# Designing a minibinder for putative prolyl 4-hydroxylase 4

The target is putative prolyl 4-hydroxylase 4 from Sordariomycetes.

Target sequence: MVNDTKQVFDDDIRSSQSARVPRADVVAACLEQRVKSILGNVQHAETEPIQIVKYEVGERYRLHVDWFFTPQNETVKSKNETRQWNRLASIFAYLDDDCIGGETHFPELSPISSTMDSRKFRLEGSGKGLYVKPRKGSAILWNNLHANGSGDLRVAHAGLPVSSGRKIGMNIWSKFFLDRQMIGEAH

Starting binder sequence: DDDDDDDDFNVILYIDLDKDGDFTIVAIVRDEDDDEAEVTEVTFKPSDKGKAIAFIRFLFNLAFQRPA

Modelled complex:
Amino acid sequence: MVNDTKQVFDDDIRSSQSARVPRADVVAACLEQRVKSILGNVQHAETEPIQIVKYEVGERYRLHVDWFFTPQNETVKSKNETRQWNRLASIFAYLDDDCIGGETHFPELSPISSTMDSRKFRLEGSGKGLYVKPRKGSAILWNNLHANGSGDLRVAHAGLPVSSGRKIGMNIWSKFFLDRQMIGEAH
Amino acid sequence: DDDDDDDDFNVILYIDLDKDGDFTIVAIVRDEDDDEAEVTEVTFKPSDKGKAIAFIRFLFNLAFQRPA
């Protein structure tokens, strides 16, 4: 059974500095439109505020999932009702890669082929799973939820310790209200 | 007896913009029953940006296909 402590903010789980990008920011609005474009007719709500994170030497983010074990509540004032939501998709963009270490590790997503670009993925000495190297100008996108709205355990991941330099990334999380169908009409 | 068809694909996309402006998408796709993920790499020229976006949309929609 997955430990519920992974859903609580905990300094022992993640050691980093972070800041939010204001929603009124022109760059944030542009990124929101791009997320809508790539999601297509997959139903979604607006993203959470965009988060910039910085990892210094020794800092990491222990194994976790981005989706919430207990869906989050949001009160809709106009209807005086509460709706539940979870994180549909995650995007992690690497804004700076002046570092050694700091890979993103997905233990449950071992690739079949061992021949992958070693500039993008760590292959040597790797345990089980996928290791993504920080590379400025690259991004990882993944689905957090199964089609039925339950959280997918296969996307558990960790930010491995930075051994030298620093890593700067950007988190974007799209929201999905669980009272909707996943696929809607495209117009 | 369609309960075995409720599984969806898990899809991870790695997107990289190289110095020549090409878009490389690495799709890592796992079936519910498999321990390993299939890896597909596709590179789009800058003039094919629309095709790259359509490919991303296709992969995300594939992950959420309705059960039979």
């Amino acid at each position: 059974m997955v430990n519920d402590t992974k859903q609580v903010f905990d300094d022992d789980i993640r050691s980093s500095q972070s800041a939010r990008v204001p929603r009124a920011d022109v760059v944030a609005a542009c990124l929101e439109q791009r997320v809508k474009s790539i999601l297509g007719n997959v139903q979604h709500a607006e993203t959470e505020p965009i988060q910039i994170v910085k990892y210094e030497v020794g800092e990491r983010y222990r194994l976790h999932v981005d989706w919430f074990f207990t869906p989050q509540n949001e009160t809709v004032k106009s209807k005086n009702e509460t709706r539940q939501w979870n994180r549909l998709a995650s995007i992690f963009a690497y804004l700076d890669d002046d570092c050694i270490g700091g890979e993103t590790h997905f233990p449950e997503l071992s690739p079949i082929s061992s021949t992958m670009d070693s500039r993008k993925f760590r292959l040597e000495g790797s345990g089980k799973g996928l290791y993504v190297k920080p590379r400025k100008g690259s991004a990882i996108l993944w689905n957090n939820l199964h089609a039925n709205g339950s959280g997918d355990l296969r996307v558990a991941h960790a930010g491995l310790p930075v051994s030298s330099g620093r890593k700067i990334g950007m988190n974007i999380w799209s929201k999905f209200f669980l009272d909707r169908q996943m696929i809607g009409e495209a117009h | 007896d369609d309960d075995d068809d409720d599984d969806d694909f898990n899809v991870i996309l790695y997107i990289d913009l190289d110095k020549d402006g090409d878009f490389t998408i690495v799709a890592i796709v796992r079936d519910e029953d498999d321990d390993e993920a299939e890896v597909t790499e596709v590179t789009f020229k800058p003039s094919d940006k629309g095709k790259a976006i359509a490919f991303i949309r296709f992969l995300f929609n594939l992950a959420f296909q309705r059960p039979a």

All structures and binding effects here are computed predictions, not experimental measurements.

## Phenylalanine 9 to aspartate, aspartate 31 to glutamate

Do these binder swaps make predicted binding tighter, looser or the same?

About the same, so the starting binder remains the working design. Both loop positions only graze the target's Arg154, before and after, and neither new acid forms a salt bridge with it.

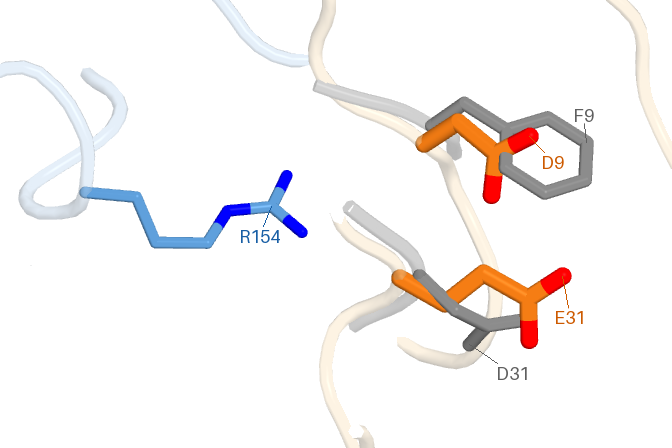
Phenylalanine 9 to aspartate and aspartate 31 to glutamate near target Arg154, with old side chains gray, new ones orange and target residues blue. Here and below, any dashes link polar atoms that lie close in one sampled model; the text follows the consensus of the predictions, so the two can differ.

## Tyrosine 14 to threonine, isoleucine 15 to leucine, alanine 37 to phenylalanine

Is this mutant predicted to be a weaker binder?

Yes, weaker, so it is dropped. Thr14 keeps tyrosine's contacts with target Phe121 and Val132 but loses Lys120 and Ser138. Leu15 packs against target Ala139 instead of Leu141, and Phe37 trades backbone hydrogen bonds with target Ser110 and Ile112 for packing. Any of these could contribute.

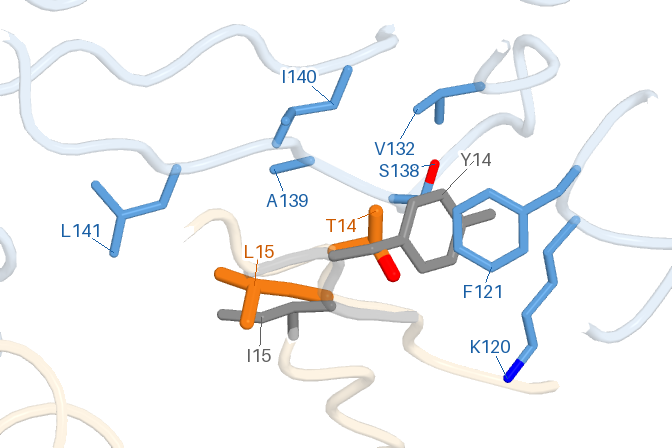
Tyrosine 14 to threonine and isoleucine 15 to leucine near target Lys120, Phe121, Ser138 and Leu141.

## Glutamate 36 to aspartate, alanine 63 to isoleucine, phenylalanine 64 to methionine

Does this mutant hold the target more tightly?

Seemingly not; its predicted grip stays similar, and the working design stands. Flexible, hydrophobic Met64 preserves most of the ring's contacts, including target Val42, Leu88 and Met182. Positions 36 and 63 change little.

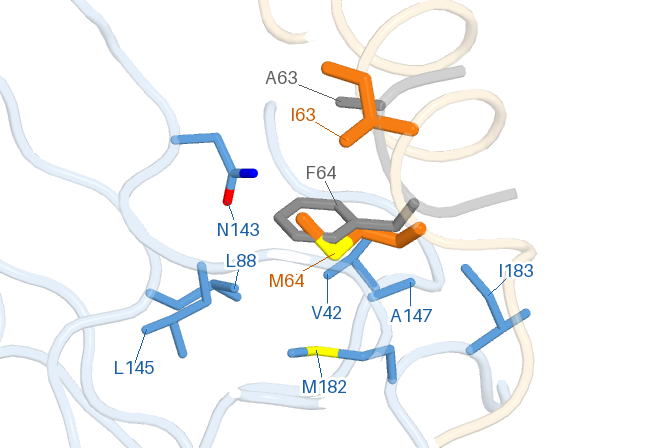
Phenylalanine 64 to methionine and alanine 63 to isoleucine near target Val42, Leu88, Asn143 and Met182.

## Leucine 17 to valine, arginine 57 to lysine

Would you agree that this mutant should bind better than the working design?

It is predicted to be about equal and is not kept. Lys57 loses arginine's hydrogen bonds to target Ser37 but rests against Ile38 and Gly40, suggesting those bonds are dispensable. Position 17 still just brushes target Gly137.

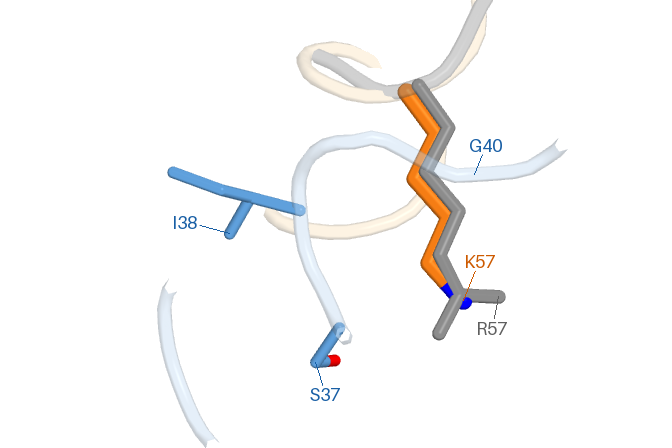
Arginine 57 to lysine beside target Ser37, Ile38 and Gly40.

## Glutamate 32 to alanine, glutamate 38 to valine, isoleucine 53 to phenylalanine

Does this mutant gain or lose affinity?

Neither; computed affinity is conserved, and nothing carries forward. Glu32's salt bridge to target Arg154 disappears, as does Glu38's contact with target Ile112. Phe53 reaches target Arg34, which may compensate, or all these contacts may matter little.

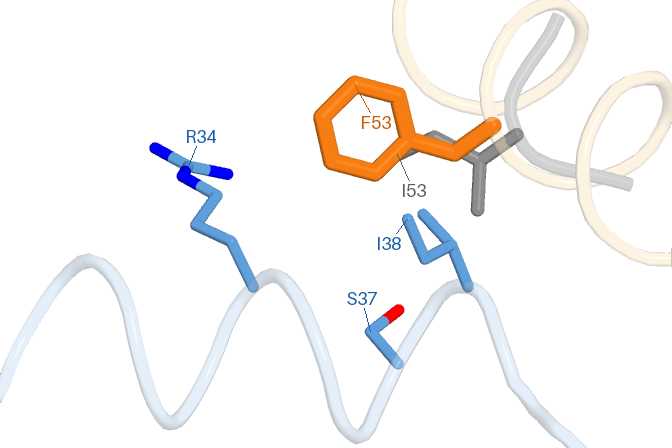
Isoleucine 53 to phenylalanine near target Arg34, Ser37 and Ile38.

## Leucine 13 to asparagine, isoleucine 28 to proline, arginine 30 to glutamate

What is your verdict: tighter, looser or the same?

Far looser by prediction, so the mutant is discarded. Originally, Leu13 pairs with the backbone of target Leu141, Ile28 meets target Leu130, and Arg30 bonds to target Glu108. The mutant cannot be placed reliably, so its contacts are unknown. Proline, lacking a backbone hydrogen-bond donor, may disrupt the binder's second strand.

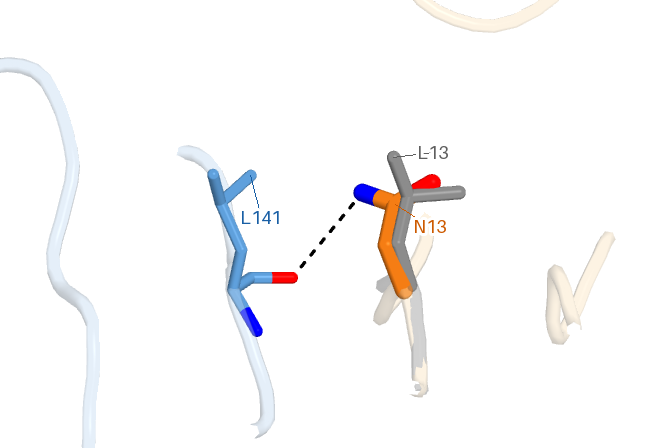
Leucine 13 to asparagine with target Leu141.

## Isoleucine 12 to valine, leucine 13 to isoleucine

Do these swaps weaken the binder?

No, it is predicted to be stronger and becomes the working design. Ile13 keeps the backbone pairing with target Leu141 and adds packing against it. Val12 retains target Leu109 and Trp142 but loses Phe106. Beta-branched isoleucine favors strands, which may steady the pairing, though neither swap is tested alone.

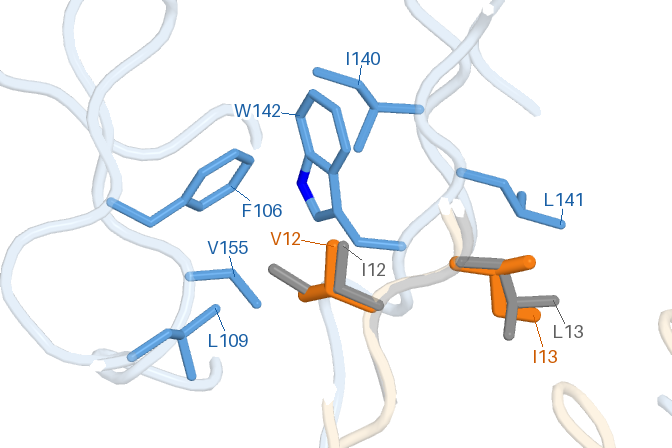
Isoleucine 12 to valine and leucine 13 to isoleucine near target Phe106, Leu109, Leu141 and Trp142.

## Valine 11 to isoleucine, tyrosine 14 to leucine

Does this mutant grip the target more firmly?

Apparently not; its modelled hold is similar, and it is set aside. Ile11 gains a backbone hydrogen bond to target Asn143. Leu14 still covers target Lys120 and Phe121 but loses Val132 and Ser138, so gain and loss may cancel.

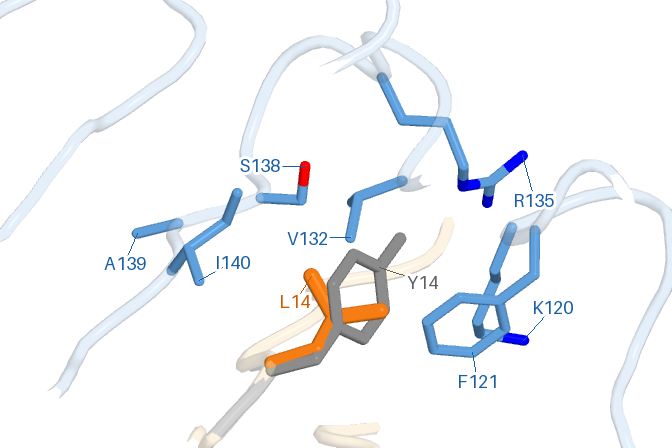
Tyrosine 14 to leucine near target Lys120, Phe121, Val132 and Ser138.

## Tyrosine 14 to valine, isoleucine 15 to glutamine, aspartate 16 to tryptophan

Is it fair to expect a better binder from these swaps?

No, predicted binding is far worse, and they are rejected. Val14 loses target Lys120 and Ser138, while Gln15 keeps its backbone pairing. Neutral Trp16 cannot replace aspartate's salt bridges to target Lys120 and Arg135. The binder shifts, plausibly reflecting both lost charge and altered shape.

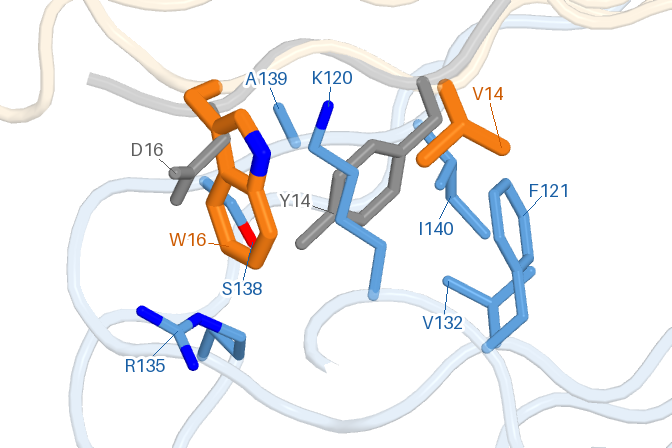
Tyrosine 14 to valine and aspartate 16 to tryptophan near target Lys120, Phe121, Arg135 and Ser138.

## Glutamate 36 to lysine, arginine 57 to glutamine

Does affinity rise or fall here?

Neither, by prediction, so the working design stays. Position 36 still touches target Ile112 despite its reversed charge. Gln57 retains the hydrogen bond to target Ser37's backbone, suggesting that neither position depends on charge.

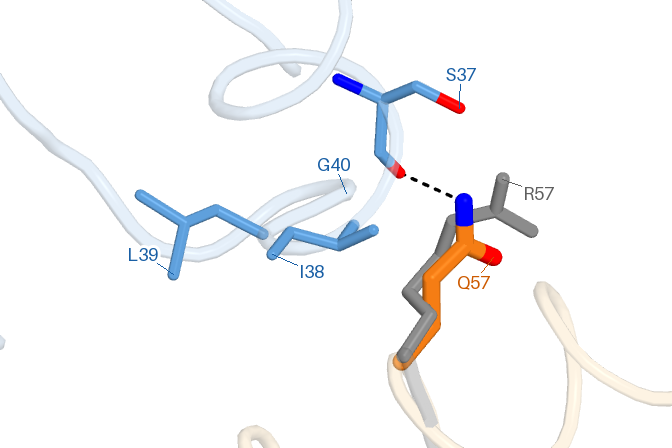
Arginine 57 to glutamine beside target Ser37, Ile38 and Gly40.

## Threonine 24 to tryptophan, glutamine 65 to tyrosine

Should this mutant bind more weakly?

Yes, it is computed to be weaker and is dropped. Unlike threonine, Trp24 lies against target Asp117, Lys120 and Phe121, while Tyr65 loses a faint touch on target Ile183. The binder's Leu17 loses its backbone bond to target Gly137. Added bulk may disturb the neighboring strand, but the contacts do not settle the cause.

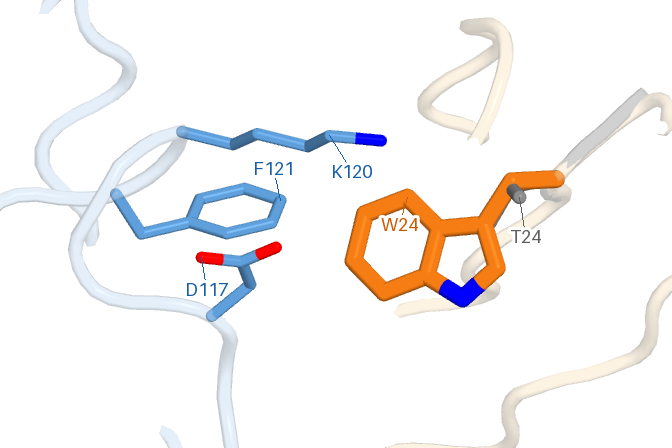
Threonine 24 to tryptophan near target Asp117, Lys120 and Phe121.

## Valine 11 to phenylalanine, isoleucine 13 to phenylalanine, phenylalanine 60 to valine

Do these swaps tighten the binder's hold?

Seemingly not; the predicted hold is similar, and none is kept. Val60 retains only target Leu39 from a broad, mostly hydrophobic patch. Phe11 now packs against target Leu141, Trp142 and Asn143, and Phe13 preserves isoleucine's contacts. The new rings may make up for the missing one.

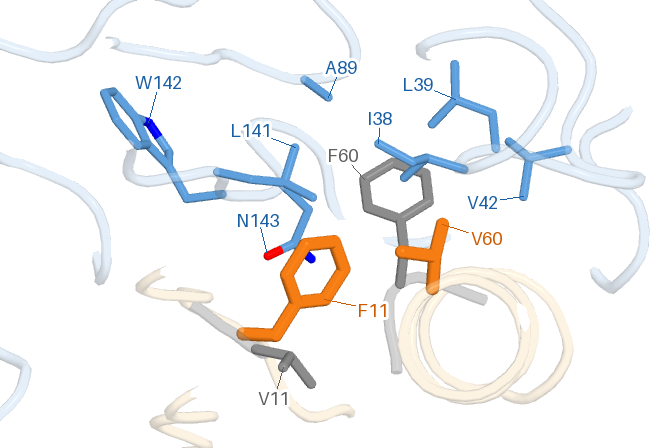
Phenylalanine 60 to valine and valine 11 to phenylalanine near target Leu39, Leu141, Trp142 and Asn143.

## Aspartate 8 to serine, arginine 57 to asparagine

Would you agree that this mutant should outdo the working design?

Predicted binding is about equal, so the working design remains. Ser8 loses the salt bridge to target Arg154 but keeps hydrogen bonds to it and His146. Asn57 bonds to target Leu39 and Asn41 instead of Ser37. Both sites seem to accept other polar groups.

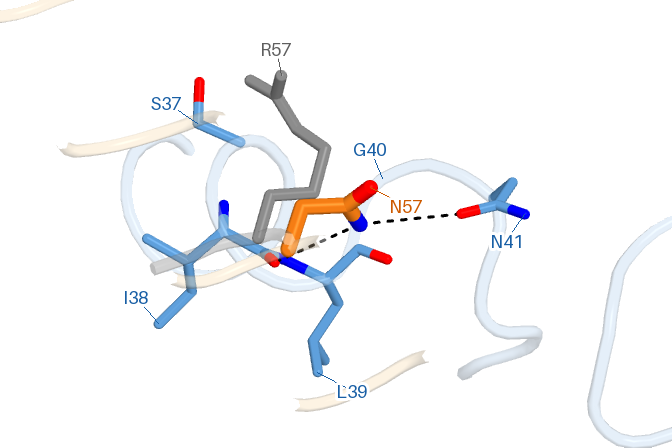
Arginine 57 to asparagine near target Ser37, Leu39 and Asn41.

## Valine 11 to alanine, isoleucine 56 to arginine, phenylalanine 60 to tyrosine

Is affinity gained or lost with these swaps?

Predicted affinity falls sharply, and the mutant is discarded. The binder shifts: Arg56 exchanges packing on target Ile38 for contacts with Ser37 and Gly40, and Tyr60 keeps only target Val42. Polar groups probably suit this hydrophobic patch poorly, and small Ala11 adds no compensating contact.

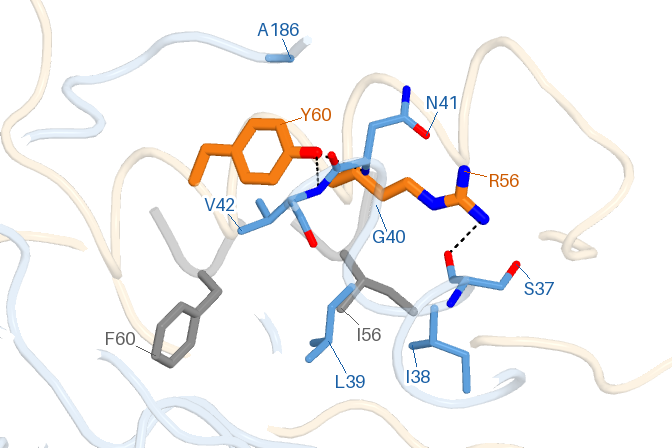
Phenylalanine 60 to tyrosine and isoleucine 56 to arginine near target Ser37, Ile38 and Val42, with the old binder overlaid on the new pose.

## Arginine 30 to serine, glutamate 36 to tyrosine

Tighter, looser or the same: how does this mutant fare?

About the same in predicted binding, so it is not adopted. Ser30 gives up arginine's salt bridge to target Glu108 and its packing against Leu109 and Arg154. Tyr36 meets the same target residues as glutamate. Arg30 therefore seems less important than its contacts suggest.

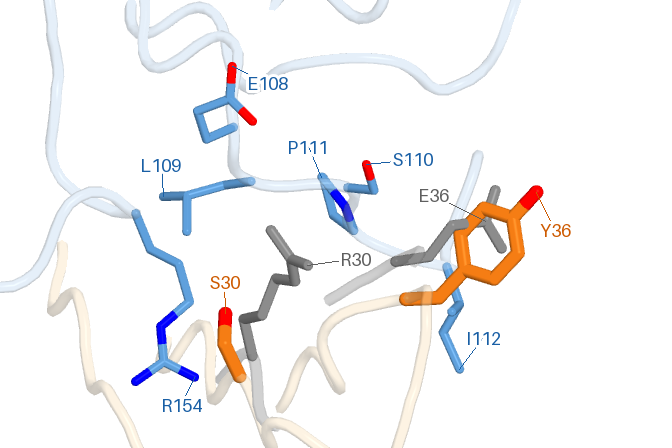
Arginine 30 to serine and glutamate 36 to tyrosine near target Glu108, Leu109, Ile112 and Arg154.

## Isoleucine 15 to serine, isoleucine 53 to valine, glutamine 65 to proline

Does this combination make a weaker binder?

No, modelled binding is essentially unchanged, and the working design stands. Ser15 preserves the backbone bond to target Ala139, which needs no large side chain. Positions 53 and 65 still only skim the target.

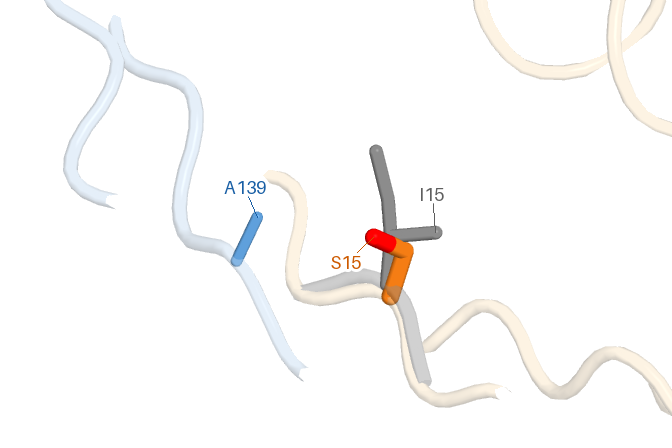
Isoleucine 15 to serine beside target Ala139.

## Asparagine 10 to alanine, valine 11 to isoleucine, aspartate 16 to glutamate

Does this mutant cling more tightly?

Seemingly yes; its predicted grip improves, and it becomes the working design. Ala10 trades hydrogen bonds to target Asn143 and Asp152 for packing against Arg154. Ile11 pairs with target Asn143's backbone, and Glu16 keeps the salt bridges to target Lys120 and Arg135. Longer strand pairing may help, but Ile11 brings no net gain alongside Leu14 in an earlier mutant, so no single swap earns the credit.

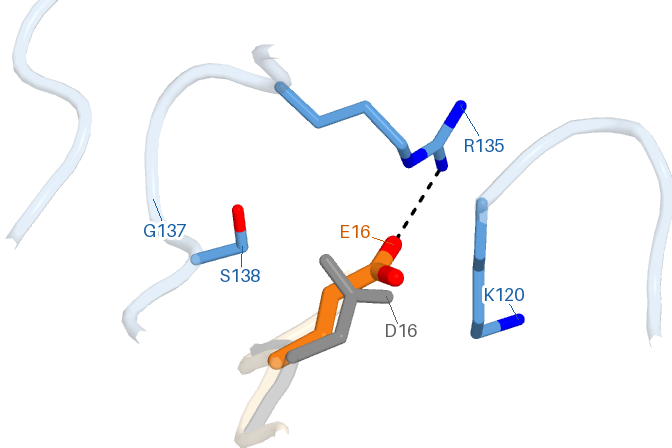
Aspartate 16 to glutamate near target Lys120, Arg135 and Ser138.

## What the target wants from a binder

The best design carries Ala10, Ile11, Val12, Ile13 and Glu16, and is predicted to bind far better than the starting binder.

Final sequence: DDDDDDDDFAIVIYIELDKDGDFTIVAIVRDEDDDEAEVTEVTFKPSDKGKAIAFIRFLFNLAFQRPA

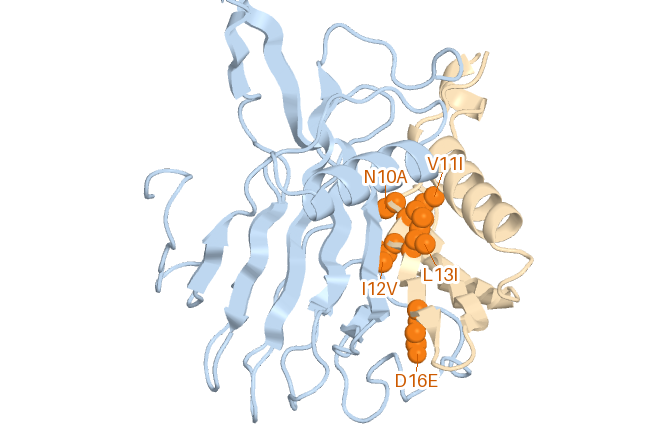
The final complex, with the target pale blue, the binder pale orange and side chains that differ from the start as orange spheres.

The predictions favor a binder strand, residues 11 to 17, paired with the target's backbone from Asn143 to Gly137. Beta-branched hydrophobic residues suit binder positions 11 to 13. Position 14 seems to prefer tyrosine or leucine against target Lys120 and Phe121, and position 16 an acid facing target Lys120 and Arg135. On the binder's helix, hydrophobic side chains at 56, 60 and 64 cover target Ile38, Leu39, Val42 and Leu88, while binder positions 8, 36 and 57 tolerate variety.

The predictions argue against combinations that shrink binder residue 14 to threonine or valine, remove the charge at 16, add bulk at 24 or 37, put proline in the second strand, or make 56 and 60 more polar. Each warning is an inference from swaps made together.